# Nanobody side chains at the active-site surface of thioredoxin

The target is a bacterial thioredoxin, a small protein that reduces disulfide bonds. The binder, a nanobody, sits against the active-site loop and its neighbouring loops and helices. All structures and all shifts in binding described here come from calculation, with no measurement to confirm them.

Target sequence: MPVLVDAWAAWCGPCKMIAPVIDELAAEMAGRVRVAKLNVDENPMTASRYNLRSIPTLLLFKGGREADRIVGVHPKSEISRRLEQLIA

Starting nanobody: QVQLQESGGGLVQAGGSLRLSCAASGRTFGLLAMAWFRQTPGKEREFVAAIAWRSGFTLYADSVKGRLTISRGNAKNTVSLQMNVLKPDDTAVYYCAAFDKRGKREYEYWGQGTQVTVSS

Predicted starting complex, target first:
């Protein structure tokens, strides 16, 4: 099952703007995509392991490996399209 | 409490560069990020850039991407804003701000501002 990781921080205004969109996608794609959140201030070694340099960033995993990433703020339809490509 | 002091503002010709600096003092242990905002008369304060206090993660407003760079300063507890290819539209008072994990989920601490003026 593909995994979407929402990398965020409390001081990141745009991260707060996309949070409801990510929650909507989590509900809509339940059973097809697993959604997780990564607070980069609380998880610096994990953030470093995935070479995260900016936020918001959405990491897309398939088969335990990073298959794609979406940097910055994007419309829900773009995120959904990329997730559908990963499922297919 | 955290006190913020900006420096480095001034007058520069279009196409030129400036480097702003902000020093934080006081109870800085709980800071999560520092940021730059700017304001022109008659407009609301505009976010420019932020950097995570520990990790160095950055965030930029779209209007400044590629021209302005936020980074840790060379002195402890400082951040700087390198401003390149300046335009008259960049003329504003630039404010340093700090985000504390104990605050109200907002940038709670602010400096007094430093004027940047870009002449054509």
């Amino acid at each position: 099952m593909p995994v979407l990781v929402d990398a965020w921080a409390a001081w990141c205004g745009p991260c707060k703007m996309i949070a409801p969109v990510i929650d909507e996608l989590a509900a809509e794609m339940a059973g097809r995509v697993r959604v997780a959140k990564l607070n980069v201030d609380e998880n610096p070694m994990t953030a470093s392991r995935y070479n995260l340099r900016s936020i918001p960033t959405l990491l897309l995993f398939k088969g335990g490996r990073e298959a794609d990433r979406i940097v910055g703020v994007h419309p829900k339809s773009e995120i959904s399209r990329r997730l559908e490509q990963l499922i297919a | 409490q955290v006190q913020l002091q900006e420096s480095g503002g001034g007058l520069v010709q279009a196409g030129g560069s400036l480097r702003l600096s902000c020093a934080a003092s006081g109870r800085t242990f709980g800071l999560l990020a520092m940021a730059w905002f700017r304001q022109t008369p008659g407009k609301e304060r505009e976010f420019v850039a932020a950097i995570a206090w520990r990790s160095g993660f950055t965030l930029y407003a779209d209007s400044v991407k590629g021209r302005l760079t936020i980074s840790r300063g060379n002195a402890k507890n400082t951040v700087s804003l390198q401003m390149n290819v300046l335009k008259p539209d960049d003329t504003a008072v630039y404010y340093c701000a700090a985000f504390d994990k104990r605050g109200k989920r907002e940038y709670e601490y602010w400096g007094q501002g430093t004027q940047v003026t870009v002449s054509s």

Numbering runs sequentially along each chain and follows no antibody scheme. Every change is in the binder, and target residues are identified as such.

At the start, Ala33 in CDR1, Ala50, Ala52, Phe57 and Leu59 in CDR2, and Phe99 in CDR3 surround target Trp11. Thr58 forms a backbone hydrogen bond with target Arg53.

## Step 1. Arg102Gly/Arg105Lys

In CDR3, Arg102 has no lasting contact with the target, while Arg105 makes a backbone hydrogen bond with target Lys16. Predicted binding is essentially unchanged, and the starting design stays. Gly102 is also out of contact and Lys105 keeps the bond, which suggests that neither arginine side chain is essential.

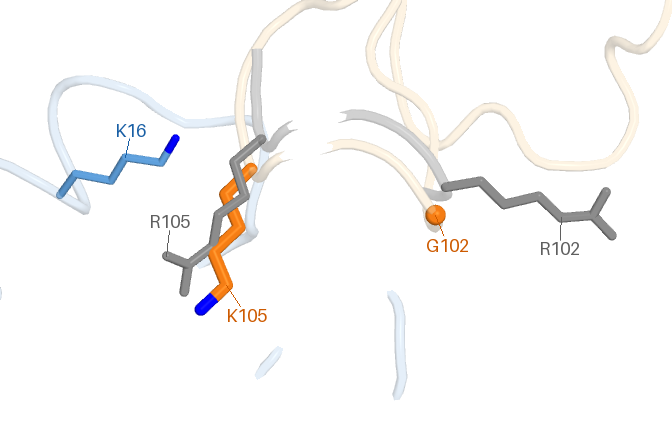
Arg105Lys and Arg102Gly near target Lys16, with old side chains in gray, new ones in orange and target residues in blue. Here and below, any dashes link polar atoms that lie close in one sampled model; only those that persist from model to model count as bonds in the text.

## Step 2. Ala50Val/Phe57Val/Arg105Asn

Ala50 touches target Trp11, and Arg105 bonds to target Lys16. Phe57 lies across target Trp11, Val40, Ala47 and the Leu52–Ile55 loop. The calculation strongly favors this variant, which becomes the best design so far.

Val50 still meets Trp11, and Val57 keeps the phenylalanine's partners except target Ala47. Asn105 only grazes the target, and Tyr107 loses its hydrogen bond to the Trp11 backbone. Meanwhile Leu32 reaches target Asp41, and Arg54 and Ser55 reach target Pro44. A smaller residue at 57 may let CDR2 settle closer, although no single change can be credited.

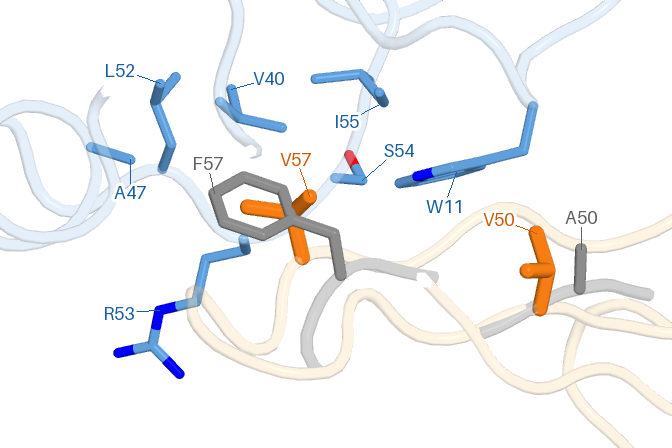
Phe57Val and Ala50Val with target Trp11, Val40, Ala47 and Leu52–Ile55.

## Step 3. Ser55Thr/Val57Tyr/Phe99Arg

Ser55 rests against target Pro44, Val57 occupies the patch around target Val40 and Ile55, and Phe99 covers target Ala10 and Trp11. The variant is predicted to bind much worse than the step 2 design and is dropped. No reliable binding position emerges, so its contacts are unknown. Tyrosine may crowd the patch, and arginine puts charge where a nonpolar ring lay.

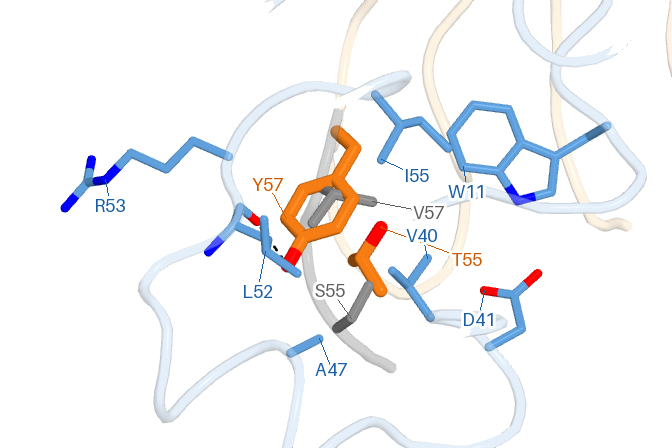
Val57Tyr and Ser55Thr near target Trp11, Val40, Asp41 and Ile55.

## Step 4. Gly56Pro/Phe99Glu/Tyr107Ser

Gly56 brushes target Arg53, Phe99 lies against target Ala10 and Trp11, and Tyr107 has only marginal contact with Trp11. Together the changes are predicted to weaken binding greatly, and none is kept. The model cannot place this binder with confidence. Proline could distort the CDR2 turn, while the other changes strip aromatic rings from beside the tryptophan.

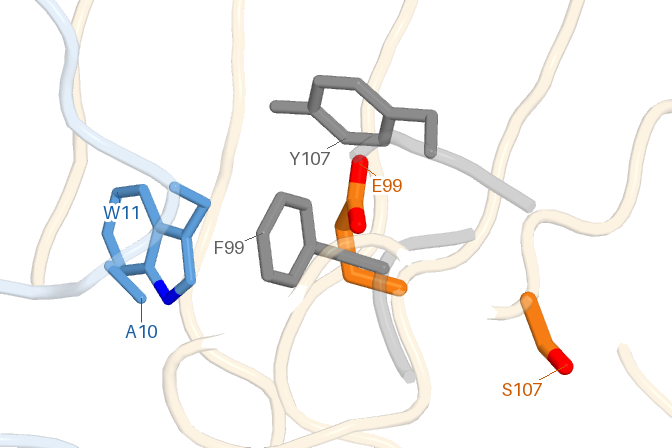
Phe99Glu and Tyr107Ser beside target Ala10 and Trp11.

## Step 5. Val57Leu/Phe99Glu

Val57 contacts target Trp11, Val40 and the Leu52–Ile55 loop, and Phe99 meets Trp11 from CDR3. This pair is heavily disfavored by the calculation and is discarded. The complex is too uncertain to interpret. Glutamate against a nonpolar surface is a plausible cost shared with step 4, but the longer leucine may also contribute.

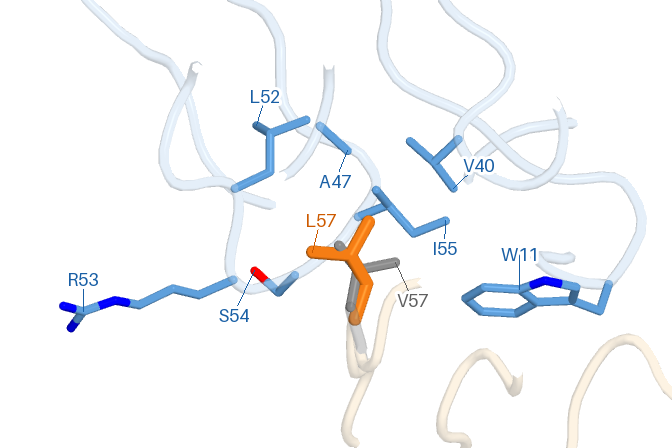
Val57Leu with target Trp11, Val40, Ala47 and Leu52–Ile55.

## Step 6. Ser55Met/Tyr107Phe

Ser55 touches target Pro44, and Tyr107 skims target Trp11. Predicted binding is much worse, so the step 2 design stands.

Met55 extends along the target helix to Pro44, Ala47 and Ser48, while Phe107 remains peripheral. However, Arg54 loses target Pro44 and Val57 loses target Val40. The long methionine may prop CDR2 away from the surface, gaining contacts at its neighbours' expense.

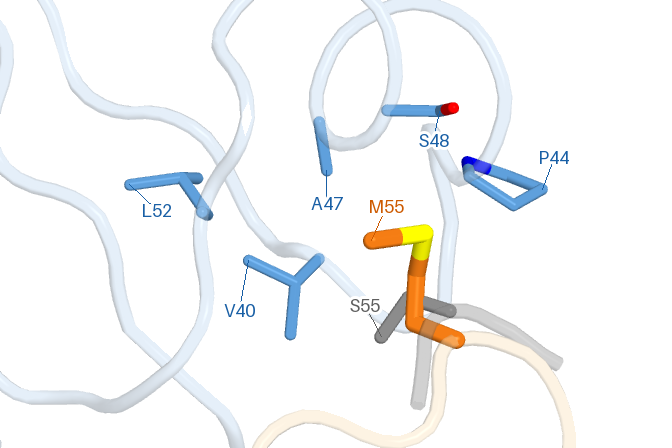
Ser55Met with target Val40, Pro44, Ala47, Ser48 and Leu52.

## Step 7. Gly56Leu/Leu59Asp/Phe99Leu

Gly56 lies at the edge of target Arg53. Leu59 sits against target Cys12 and Pro14, and Phe99 against target Ala10 and Trp11. The calculation strongly disfavors the set, which is left behind. No dependable arrangement is found. Aspartate would be costly to bury against cysteine and proline, though losing the glycine's flexibility or the phenyl ring could matter too.

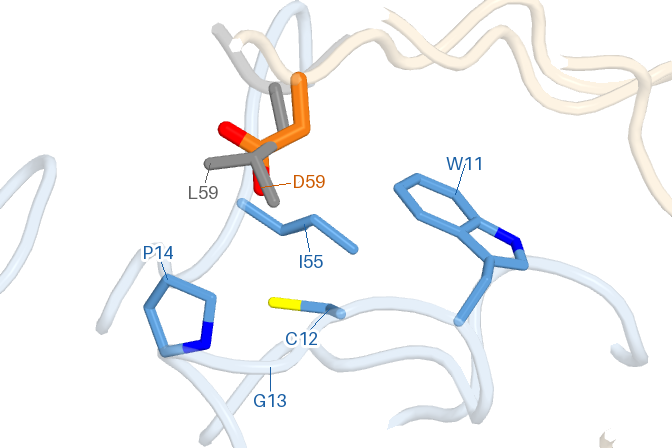
Leu59Asp beside target Trp11–Pro14 and Ile55.

## Step 8. Arg54Thr/Leu59Trp

In CDR2, Arg54 leans on target Pro44 and Leu59 on target Cys12 and Pro14. The variant is predicted to bind far worse and is not retained. Its placement is unresolved. Tryptophan may be too bulky for the space beside the active-site loop, and the effect of shortening residue 54 cannot be separated from this.

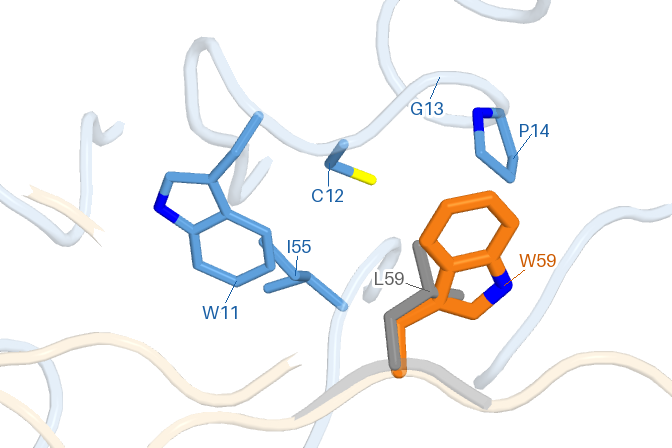
Leu59Trp beside target Trp11–Pro14 and Ile55.

## Step 9. Val57Phe/Tyr107Ile

Val57 nestles between target Val40 and the Leu52–Ile55 loop, while Tyr107 just reaches target Trp11. Restoring the original phenylalanine alongside isoleucine is predicted to weaken binding sharply, and both changes are dropped. The model gives no trustworthy complex. The result fits a preference for a compact residue at 57, without ruling out a role for Tyr107.

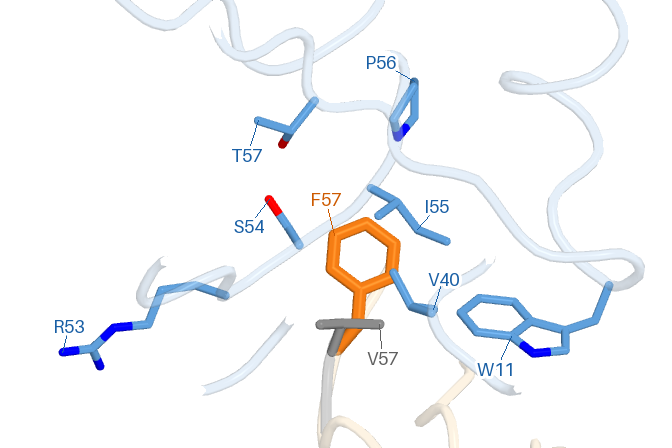
Val57Phe, with the variant laid onto the earlier design's pose, near target Trp11, Val40 and Arg53–Thr57.

## Step 10. Arg54Ile/Ser55Arg/Tyr107Phe

Arg54 and Ser55 both contact target Pro44, and Tyr107 lies at the fringe of target Trp11. The combination is strongly disfavored by the calculation, leaving the step 2 design in place. No binding mode is well defined. As with methionine, a long side chain at 55 may not suit the site, but both variants also carry Phe107.

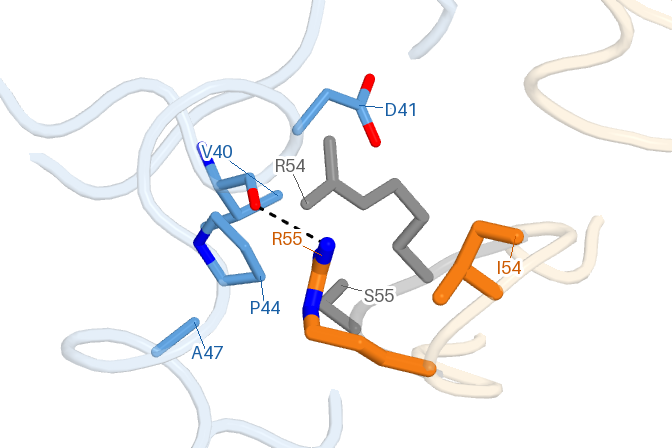
Ser55Arg and Arg54Ile near target Val40, Asp41, Pro44 and Ala47.

## Step 11. Leu59Ala/Asn105Leu

Leu59 covers target Cys12 and Pro14, while Asn105 lightly touches target Ala10 and Lys16. This variant is predicted to bind worse and is set aside.

Ala59 contacts target Ile55 instead, and Leu105 finds no stable partner. Binder Phe47 now meets target Pro14, and Tyr107 regains its bond to the Trp11 backbone. On the other side, Leu32, Arg54 and Ser55 lose their hold on target Asp41 and Pro44. Removing the leucine's bulk may let the binder tilt away from that edge.

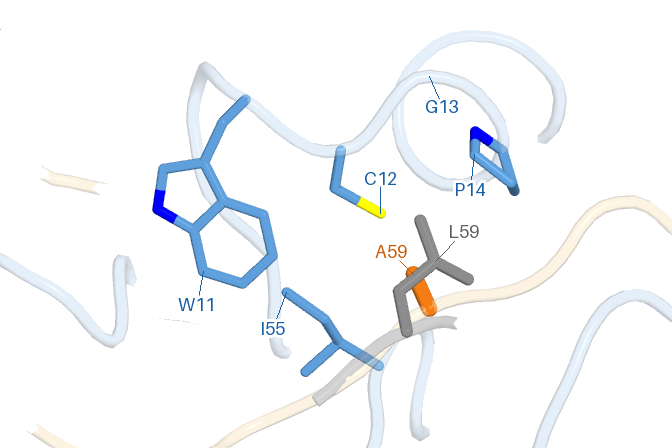
Leu59Ala beside target Trp11–Pro14 and Ile55.

## Step 12. Val50Leu/Leu59Ile

Val50 abuts target Trp11, next to the contact of Leu59 with target Cys12 and Pro14. The changes are predicted to weaken binding greatly and are not kept. The binder's position is uncertain. Both new residues are hydrophobic, so shape is the likelier problem: leucine adds length at 50, and isoleucine branches nearer the backbone at 59.

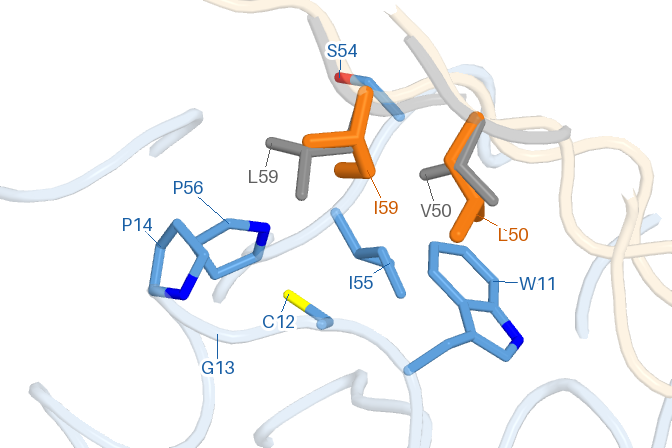
Leu59Ile and Val50Leu, with the variant laid onto the earlier design's pose, near target Trp11–Pro14 and Ser54–Pro56.

## Step 13. Val50Ala/Ser55Ala/Val57Phe

Val50 touches target Trp11, Ser55 touches target Pro44, and Val57 spans target Val40 and the Leu52–Ile55 loop. Predicted binding is far worse, and the step 2 design remains the best so far.

Ala50 still meets Trp11, but Ala55 has no lasting contact and Phe57 misses target Ile55. Tyr107 recovers its bond to Trp11, while Arg54 leaves target Pro44 and Thr58 loses its hydrogen bonds to the backbone of target Arg53. The larger ring may push the CDR2 strand out of its pairing with the target loop.

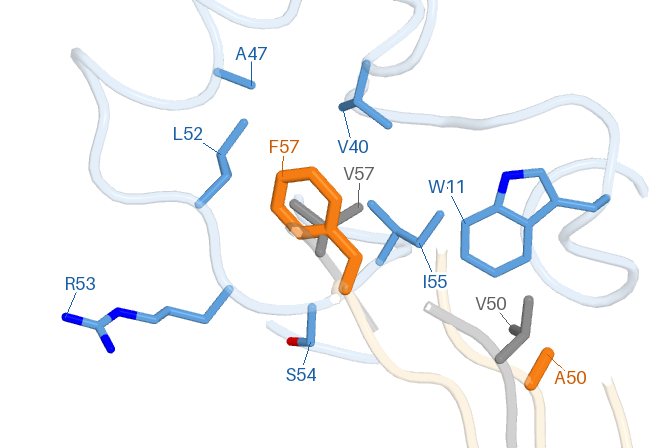
Val57Phe and Val50Ala with target Trp11, Val40, Ala47 and Leu52–Ile55.

## Step 14. Ala52Ser/Asn105Lys

Ala52 lies against target Trp11, and Asn105 makes glancing contact with target Ala10 and Lys16. The pair is predicted to strengthen binding and is carried forward in the new best design so far.

Ser52 keeps the Trp11 contact and adds a hydrogen bond to target Asp41, whereas Lys105 has no steady partner. Ser55 now bonds to the backbone of target Val40, and Glu106 forms a salt bridge with target Lys16. Val57 gives up target Trp11 and Arg53. A small hydroxyl plausibly satisfies the aspartate without crowding the tryptophan, though an indirect contribution from Lys105 remains possible.

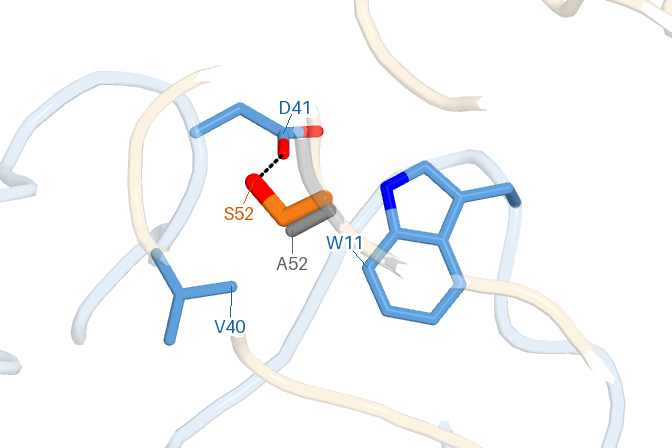
Ala52Ser with target Trp11, Val40 and Asp41.

## Step 15. Val50Thr/Ser52His

Val50 and Ser52 both border target Trp11, and Ser52 also bonds to target Asp41. Relative to the step 14 design, the variant is heavily disfavored by the calculation and is dropped. No credible complex results. Histidine may be too large for the serine's place, and threonine brings a polar group against the indole ring.

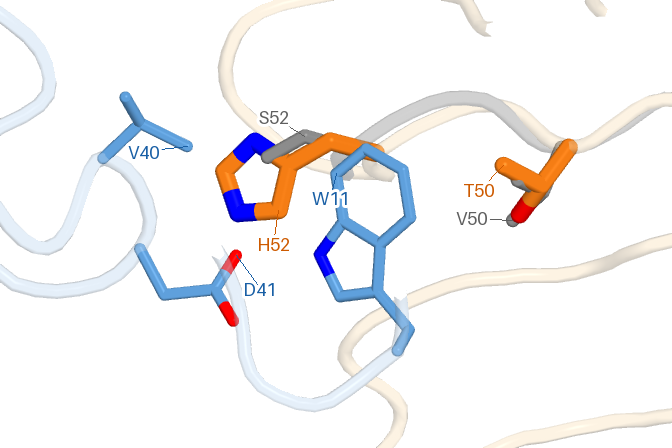
Ser52His and Val50Thr near target Trp11, Val40 and Asp41.

## Step 16. Val50Ala/Trp53Leu

Val50 contacts target Trp11, while binder Trp53 in CDR2 has no persistent contact with the target. This variant is predicted to bind better and becomes the best design so far.

Ala50 keeps the Trp11 contact, and Leu53 is also out of contact. Arg54 loses target Pro44, and the salt bridge from Glu106 to target Lys16 disappears. The contacts do not explain the gain. The result does suggest that valine at 50 is dispensable, which points toward Phe57 or Ala55 as the liability in step 13.

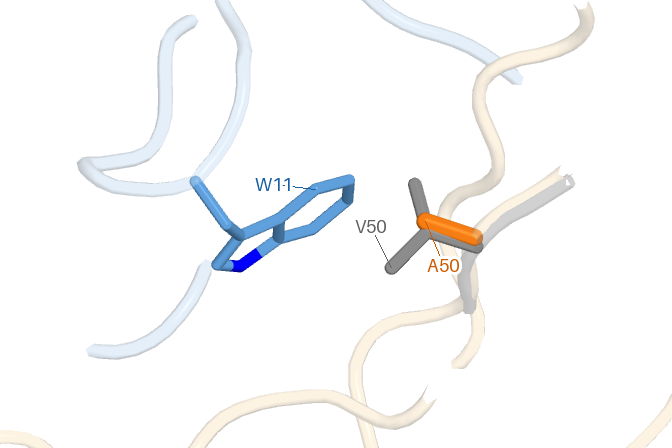
Val50Ala beside target Trp11.

## Step 17. Ser52Asn/Val57Leu

Ser52 links target Trp11 and Asp41, and Val57 contacts target Val40, Leu52, Ser54 and Ile55. The changes are predicted to weaken binding greatly, so neither is kept. The model leaves the binder's placement in doubt. Both changes preserve polarity but add size, which may be more than these positions can hold.

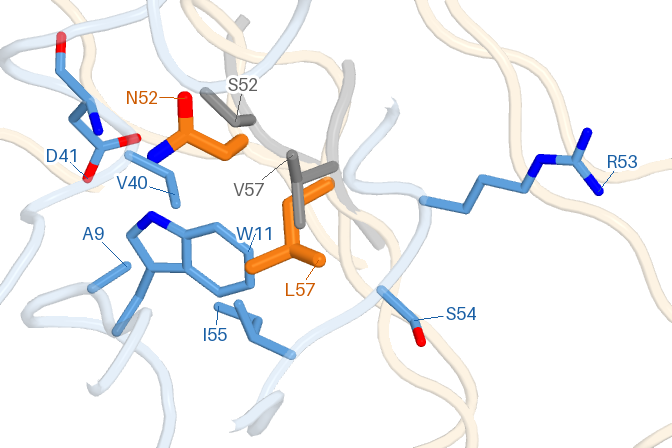
Val57Leu and Ser52Asn, with the variant laid onto the earlier design's pose, near target Trp11, Val40, Asp41 and Arg53–Ile55.

## The final design

The step 16 design is the best overall. It differs from the start by Ala52Ser/Trp53Leu/Phe57Val/Arg105Lys, is predicted to bind far better, and has a confidently modelled interface.

Final sequence: QVQLQESGGGLVQAGGSLRLSCAASGRTFGLLAMAWFRQTPGKEREFVAAISLRSGVTLYADSVKGRLTISRGNAKNTVSLQMNVLKPDDTAVYYCAAFDKRGKKEYEYWGQGTQVTVSS

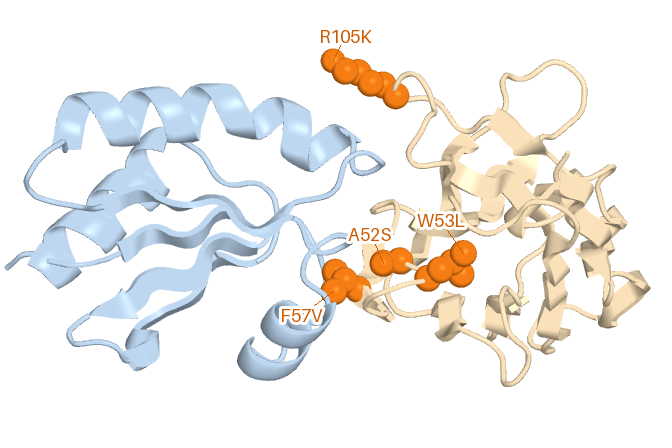
The whole final complex, with the target in pale blue, the binder in pale orange and side chains that differ from the start as orange spheres.

## What this target wants from a binder

Because the changes came in groups, preferences at single positions are inferences. The predictions favor a close, largely nonpolar enclosure for target Trp11, with small residues at binder positions 33, 50 and 52 and phenylalanine at 99. Leucine at 59 suits target Cys12 and Pro14.

CDR2 carries most of the interface. The predictions favor compact valine at 57, against target Val40, Leu52, Ser54 and Ile55, with Thr58 beside it bonding to the backbone of target Arg53 and Ile55. Serines at 52 and 55 supply hydrogen bonds to target Asp41 and the Val40 backbone. Ser55 also touches target Pro44, and Leu32 rests against Asp41.

The calculations disfavor variants with side chains larger than valine at 50 or 57, or larger than serine at 52 or 55. They also disfavor every variant that replaces Leu59 or Phe99, whether with a charged or a nonpolar residue. Contacts with target Lys16 appear optional, and added reach is best avoided where it costs the close fit of CDR2.